# Fitting a minibinder to a Pasteurellaceae peptidase domain

A loop tryptophan was the landmark of this site on a peptidase S24/S26A/S26B/S26C domain-containing protein from Pasteurellaceae. Nearby strands offered phenylalanines among polar side chains.

Target sequence: MASIRPLTRELPYQPLPMYRDMNSERSIKLDLNSLCIKRPTETFFIQVKNPNLIAWGIELDDLLIVEQSEQYLVNDLIVIEKNGEYKFYQFFNEIENSVGTREIILFSLDVREPNLRITDWQEIEIAGVITNVVHQMRHKSAQTAARKYAA

Starting binder, 75 residues: DRELKRNAVEFKNIASVVDPEFEEKAREELKKGPKTKKELAEIAKRFFKEYDLEESFQYFYDQSDDPEFIEYLKQ

Predicted starting complex, target first:
Amino acid sequence: MASIRPLTRELPYQPLPMYRDMNSERSIKLDLNSLCIKRPTETFFIQVKNPNLIAWGIELDDLLIVEQSEQYLVNDLIVIEKNGEYKFYQFFNEIENSVGTREIILFSLDVREPNLRITDWQEIEIAGVITNVVHQMRHKSAQTAARKYAA
Amino acid sequence: DRELKRNAVEFKNIASVVDPEFEEKAREELKKGPKTKKELAEIAKRFFKEYDLEESFQYFYDQSDDPEFIEYLKQ
């Protein structure tokens, strides 16, 4: 077992225990389903099959937790369904253009896709808002190469 | 590398806010292939100055969360 060395400076970390006691609120907070999935009936997952999202820290085969919403906040990461595919955008803002029309500006998370300017949220089919990205470190590629599994 | 790509995408996006035609112009500048944050900052500064986009540059500067990149933008 590695020895514990004293720190020469304070570092921001806080170990949190798993739940062991029904009366301990701190233990309950380590249930990832409870932390990440607030509305299970309005939540679904997308496995990422697009390698061009790295600028937002989203990598191939990551899981996106997507929650359906009727309201969108500036900087929300929005999932749009178009032609049977999911497309990913950041809601930048709603601003007035040079002729006085208010436009909703959406920045594509995919560097190869164009940004969108729309005047009404109803112009697009929104599947939801990305609330979490889950990246598995341990089962990346080198294990069972393999065989498989395509998206 | 990830930070450089994020800064480049943000440059393109912010450049495009005023007028969508600047999205393509910014992509053309990025084809020069900046390899460092300093090179990208120089491209961005020249771009915003060339097209008289001072407000957009200020927003681009204020939105960055990369301290090293911010220092190059100041220069």

Every structure and effect on binding here came from computation, not experiment.

The binder's first helix made most of the initial contacts, running from the target's Trp56 past Phe107 to Phe92 and Arg117, with support from the second and fourth helices. Each candidate was made by changing the incumbent, the best binder so far.

## Candidate 1

Arginine went in place of Asn13, a first-helix residue that lay against the target's Phe107 and hydrogen-bonded to its Asn115. The predicted grip loosened sharply. No reliable binding position emerged, suggesting that a long, charged side chain could not stand in for the compact amide.

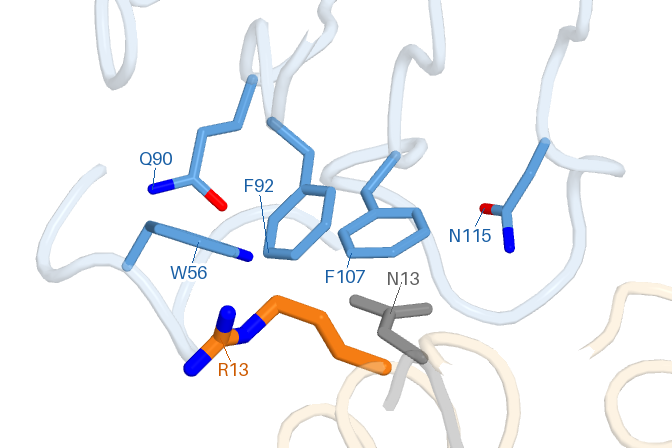
Arginine (new, orange) in place of Asn13 (old, gray), near target Phe107 and Asn115 (blue). Throughout, dashed lines are the polar contacts of just the one model drawn; the description keeps to bonds found in a majority of the models.

## Candidate 2

Glutamine went in place of Glu23, which rested on the target's Asn115 from the second helix. Predicted affinity weakened greatly, and the binder's placement became uncertain. Glutamine keeps nearly the same shape, so the negative charge may have mattered.

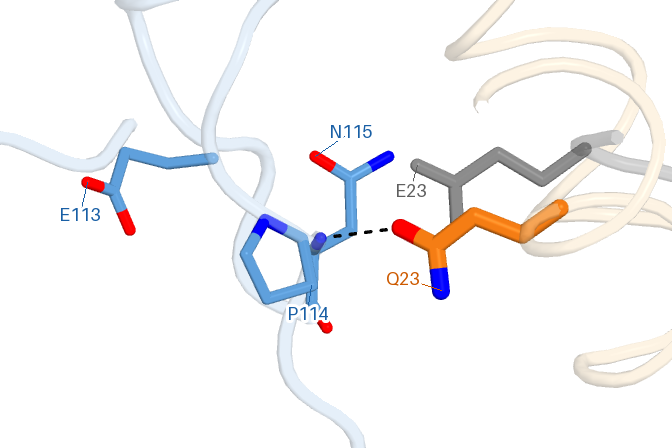
Glutamine in place of Glu23, near target Glu113, Pro114 and Asn115.

## Candidate 3

This candidate had isoleucine in place of Arg6, which touched target Ala55 and Trp56 and hydrogen-bonded to the Ala55 backbone. The change destabilized the modelled complex, leaving no dependable arrangement. Isoleucine perhaps lacked the reach and polarity to engage that loop.

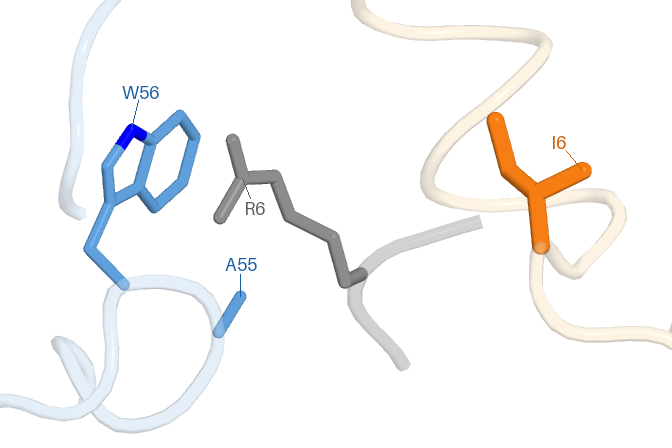
Isoleucine in place of Arg6, overlaid on the incumbent beside target Ala55 and Trp56.

## Candidate 4

Tyrosine went in place of Asn13, the neighbour of target Phe107 and Asn115. The binder was predicted to bind much less tightly and could not be placed reliably. Aromatic rings often pair well, but this spot seemed to require asparagine's size and hydrogen-bonding geometry.

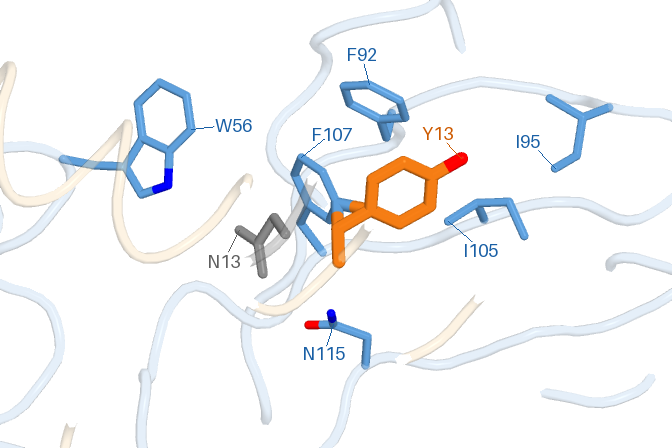
Tyrosine in place of Asn13, near target Phe92, Phe107 and Asn115.

## Candidate 5

Lysine went in place of Glu50, a third-helix residue with no persistent target contact. The predicted grip tightened, and this candidate became the incumbent. The lysine made no lasting contact either, so any explanation was indirect, perhaps a more favourable charge distribution.

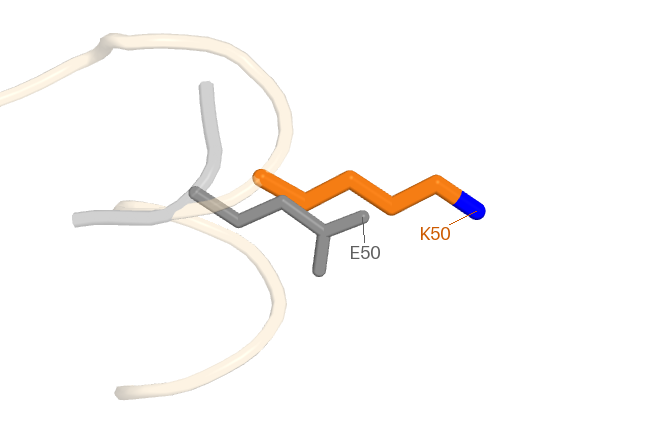
Lysine in place of Glu50, with no target residue close enough to draw.

## Candidate 6

This candidate had serine in place of Glu23, which leaned on target Asn115. Predicted affinity fell steeply, with no trustworthy bound arrangement. Serine and glutamine differ in size but are both neutral, which again pointed to the lost carboxylate.

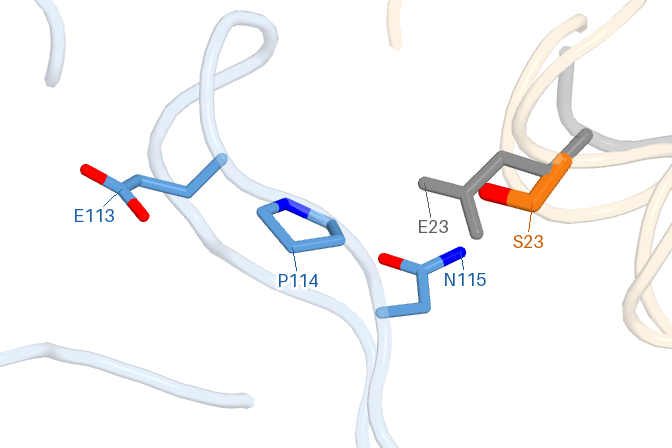
Serine in place of Glu23, near target Glu113, Pro114 and Asn115.

## Candidate 7

Glutamine went in place of Asn13, keeping an amide where the binder met target Phe107 and Asn115. The modelled complex was greatly destabilized and its geometry became doubtful. One extra methylene was apparently enough to spoil the fit: a chemically conservative change can still be structurally severe.

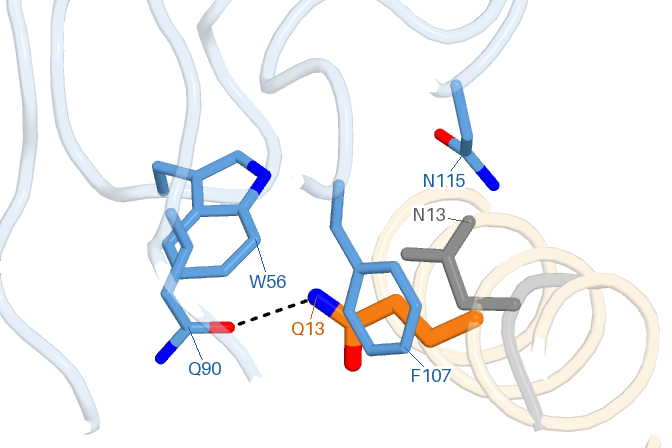
Glutamine in place of Asn13, near target Phe107 and Asn115.

## Candidate 8

Lysines went in place of Pro20 and Glu23, which touched target Arg117 and Asn115 respectively. With them came isoleucine in place of Leu40 and aspartate in place of Ser64, both off the interface. The binder was expected to bind far less tightly, and its position was unresolved. Losing Glu23 was a plausible cause, though the changes could not be separated.

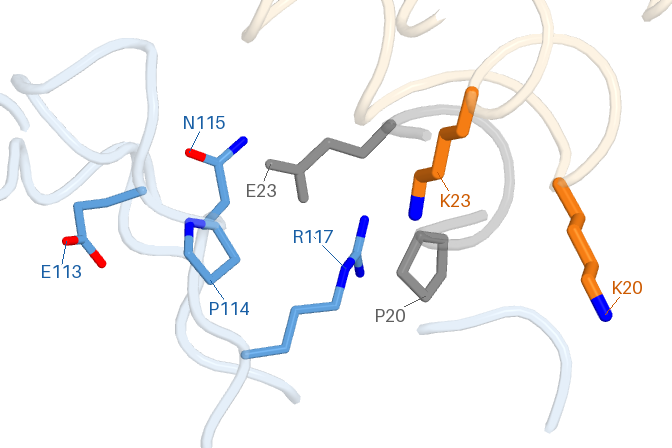
Lysines in place of Pro20 and Glu23, overlaid on the incumbent near target Asn115 and Arg117.

## Candidate 9

Glutamine went in place of Glu10, a first-helix residue without a regular target partner. The predicted grip neither tightened nor loosened appreciably, so the incumbent stayed.

Gln10 also lacked a partner. Elsewhere, binder Ile14 met target Phe107, and binder Gln63 hydrogen-bonded to target Asn75 and Gln90, while binder Arg6 and Arg27 lost hydrogen bonds to the target backbone at Ala55 and Val111. Gains and losses may have cancelled.

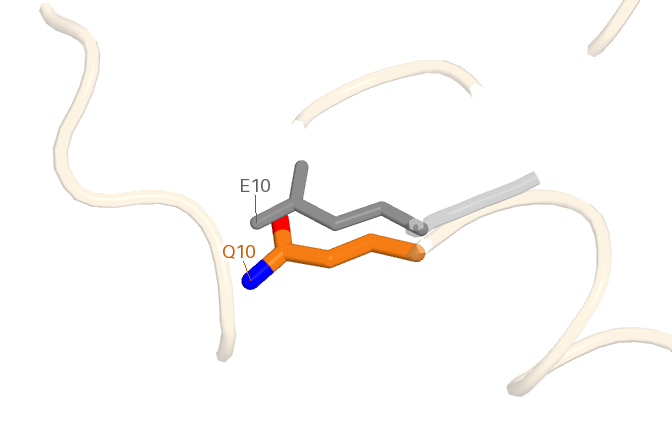
Glutamine in place of Glu10, with no target residue within drawing range.

## Candidate 10

Phenylalanine went in place of Val18, a loop residue that grazed target Arg117. Predicted affinity improved, and Phe18 joined Lys50 in the incumbent.

The ring settled against target Ile95, as did binder Val17 and Tyr59, and binder Gln63 hydrogen-bonded to target Asn75. This hydrophobic cluster probably outweighed the hydrogen bonds lost between binder Arg6 and Arg27 and the target backbone.

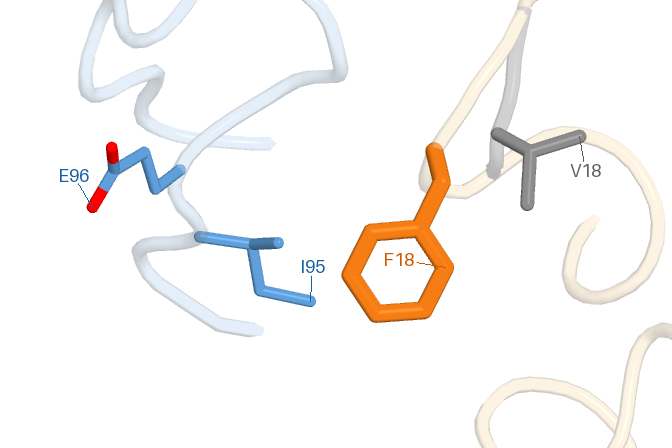
Phenylalanine in place of Val18, near target Ile95 and Glu96.

## Candidate 11

Glutamine in place of Glu10 was tried on the new incumbent, where the glutamate still had no consistent contact. The change destabilized the modelled complex. Gln10 merely brushed target Trp56, which hardly explained the result. A change that had been neutral evidently depended on its background.

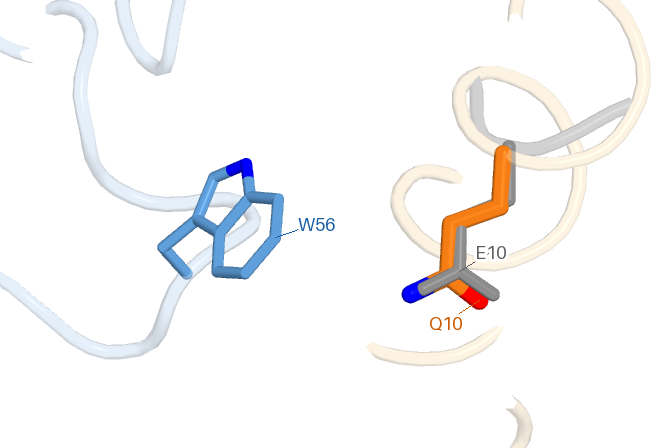
Glutamine in place of Glu10, near target Trp56.

## Candidate 12

This candidate had asparagine in place of Arg6, glutamine in place of Asn13, lysine in place of Glu23 and arginine in place of Gln63. On the target, the old residues had respectively met Ala55 and Trp56; Phe107 and Asn115; Asn115, faintly; and Asn75 and Phe92. The binder was predicted to bind much less tightly, with no convincing placement. Gln13, already damaging alone, may have sufficed.

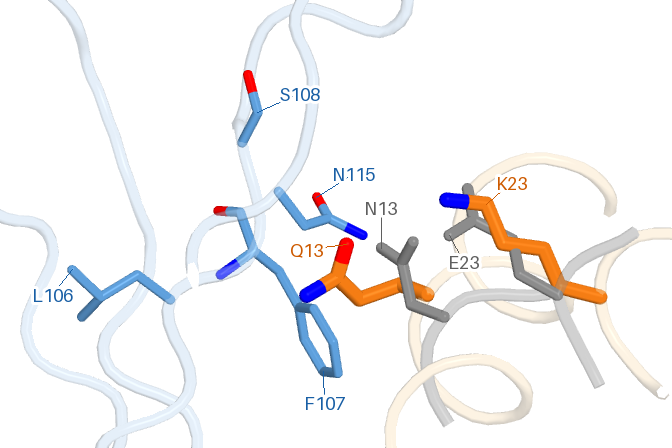
Glutamine in place of Asn13 and lysine in place of Glu23, overlaid on the incumbent near target Phe107 and Asn115.

## Candidate 13

Leucine went in place of Tyr59, which covered target Phe92 and Ile95 from the fourth helix. The predicted grip loosened. Leucine held neither contact, although binder Arg2 gained one with target Gly57. Being hydrophobic was apparently insufficient without the ring's reach and broad face.

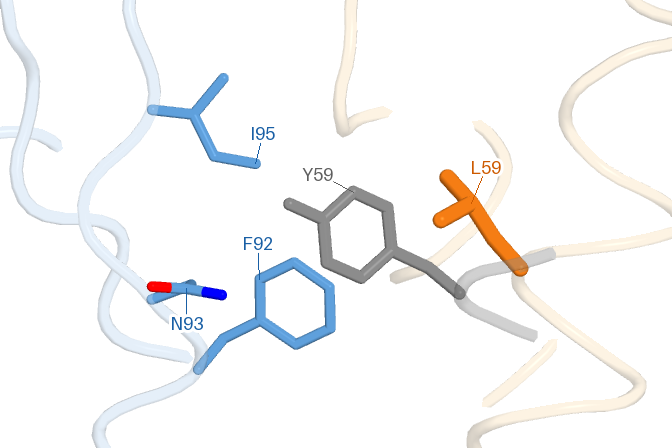
Leucine in place of Tyr59, near target Phe92, Asn93 and Ile95.

## Candidate 14

Glutamate went in place of Arg46, a third-helix residue with no sustained target contact. Predicted affinity weakened greatly.

Glu46 also stayed clear, yet the interface shifted. Binder Val17 and Tyr59 left target Ile95 and binder Arg6 left target Ala55, while binder Val9 and Val17 met target Val111 and Phe107 respectively. Together with Lys50, this suggested that positive charge on this helix helped indirectly.

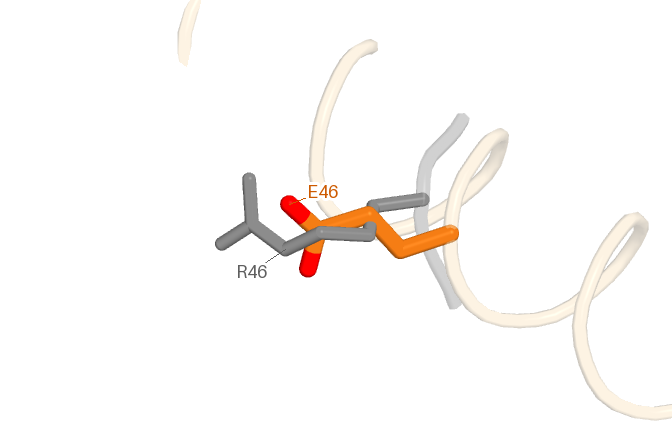
Glutamate in place of Arg46, with the incumbent overlaid on the new arrangement and no target residue nearby.

## Candidate 15

Leucine went in place of Lys5, which skimmed target Ile54 and Ala55, and isoleucine in place of Val9, which just reached target Val111. Off the interface, threonine went in place of Ser64 and leucine in place of Ile70. The combination stabilized the modelled complex, and all four changes entered the incumbent.

Leu5 rested on target Ala55, Ile9 on target Trp56 and Val111, and binder Arg6 regained its hydrogen bond to the Ala55 backbone. Fuller hydrophobic packing around the tryptophan was a likely reason, though no change was tested alone.

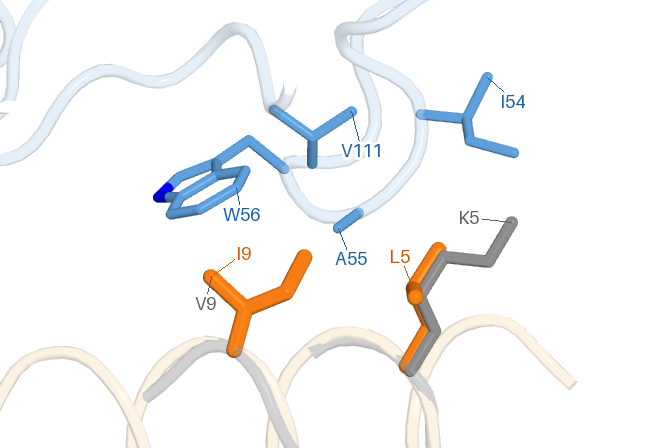
Leucine in place of Lys5 and isoleucine in place of Val9, near target Ala55, Trp56 and Val111.

## Candidate 16

Lysine went in place of Arg2, which formed a salt bridge with target Glu59, and phenylalanine in place of Gln63, which hydrogen-bonded to target Asn75 and touched Phe92. Alanine in place of Glu55 and phenylalanine in place of Lys74 altered noncontacting positions. The binder was expected to bind far less tightly.

Lys2 traded the salt bridge for contact with target Ile54, and Phe63 found no partner. Binder Val17 and Phe18 left target Ile95, and binder Tyr59 left target Phe92. New contacts with target Phe107, Pro114 and Asn115 apparently could not compensate, but no single change could be blamed.

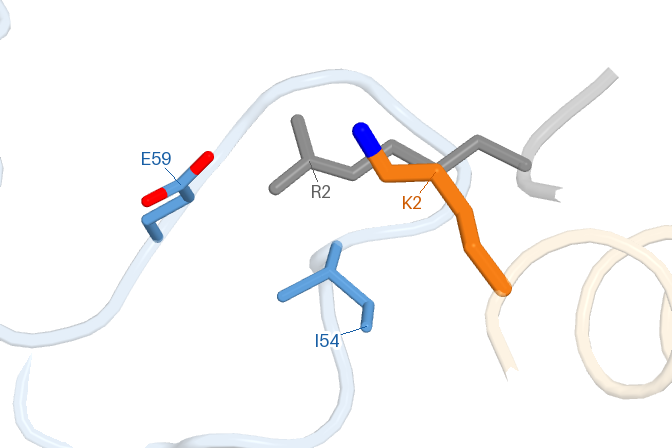
Lysine in place of Arg2, near target Ile54 and Glu59.

## Candidate 17

This candidate had glutamate in place of Leu5, alanine in place of Asn13, valine in place of Ile14 and tyrosine in place of Pro20. Their respective target partners had been Ala55; Phe107 and Asn115; Phe92; and Arg117. The predicted grip loosened drastically, leaving no credible binding position. Removing the Asn13 amide was one suspect among several.

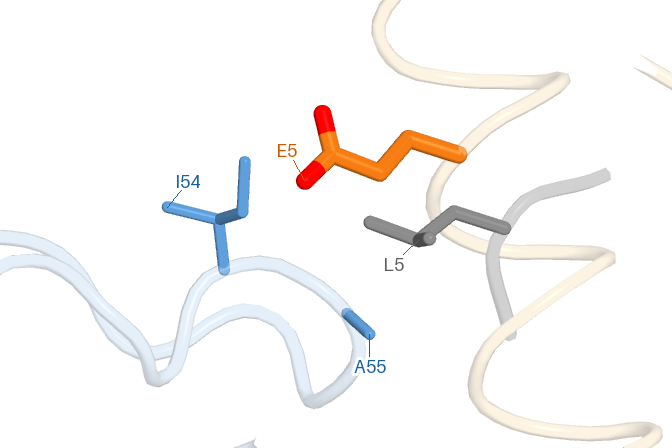
Glutamate in place of Leu5, overlaid on the incumbent beside target Ile54 and Ala55.

## Candidate 18

Isoleucine went in place of Leu5, aspartate in place of Asn13 and methionine in place of Pro20, whose partners were as just described. Arginine also went in place of Val17, which touched target Phe92 and Ile95 and hydrogen-bonded through its backbone to target Arg117. Predicted affinity dropped severely, and the complex was poorly defined. Burying charges against hydrophobic residues is costly and may have contributed.

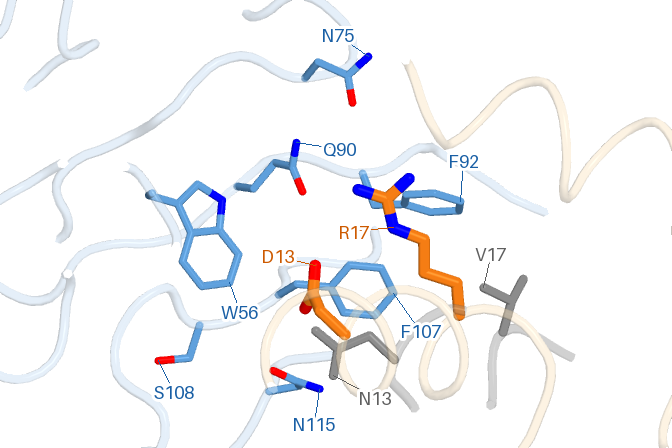
Aspartate in place of Asn13 and arginine in place of Val17, overlaid on the incumbent near target Phe92, Phe107 and Asn115.

## What the target wanted

Candidate 15 was the best overall, predicted to bind far better than the start, with a confidently modelled interface. It carried Leu5, Ile9, Phe18, Lys50, Thr64 and Leu70.

Final binder: DRELLRNAIEFKNIASVFDPEFEEKAREELKKGPKTKKELAEIAKRFFKKYDLEESFQYFYDQTDDPEFLEYLKQ

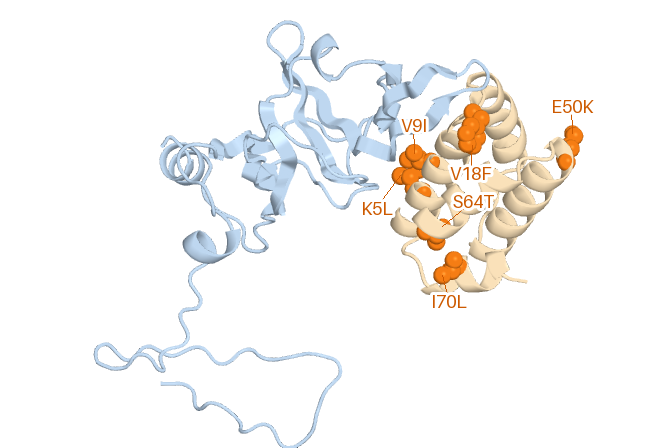
The whole final complex, with the target pale blue, the binder pale orange and side chains that differ from the start as orange spheres.

The predictions favoured a precisely fitted asparagine at binder position 13, against target Phe107 and Asn115, between two hydrophobic patches. Around target Ala55, Trp56 and Val111, the preferred binder offered aliphatic side chains at 5 and 9 and arginine at 6, with Arg2 pairing with target Glu59. Over target Phe92 and Ile95, it offered aromatic rings at 18 and 59 alongside Ile14 and Val17. At the rim, binder Gln63 met target Asn75, while binder Pro20 and the backbone at 16 and 17 held target Arg117.

Beyond those contacts, the predictions favoured glutamate at binder positions 10 and 23 and positive charge at 46 and 50. They argued against replacing Asn13 even conservatively, neutralizing Glu23, or exchanging Arg6 or Tyr59 for shorter aliphatic residues, and, less certainly, against putting charge into either hydrophobic patch.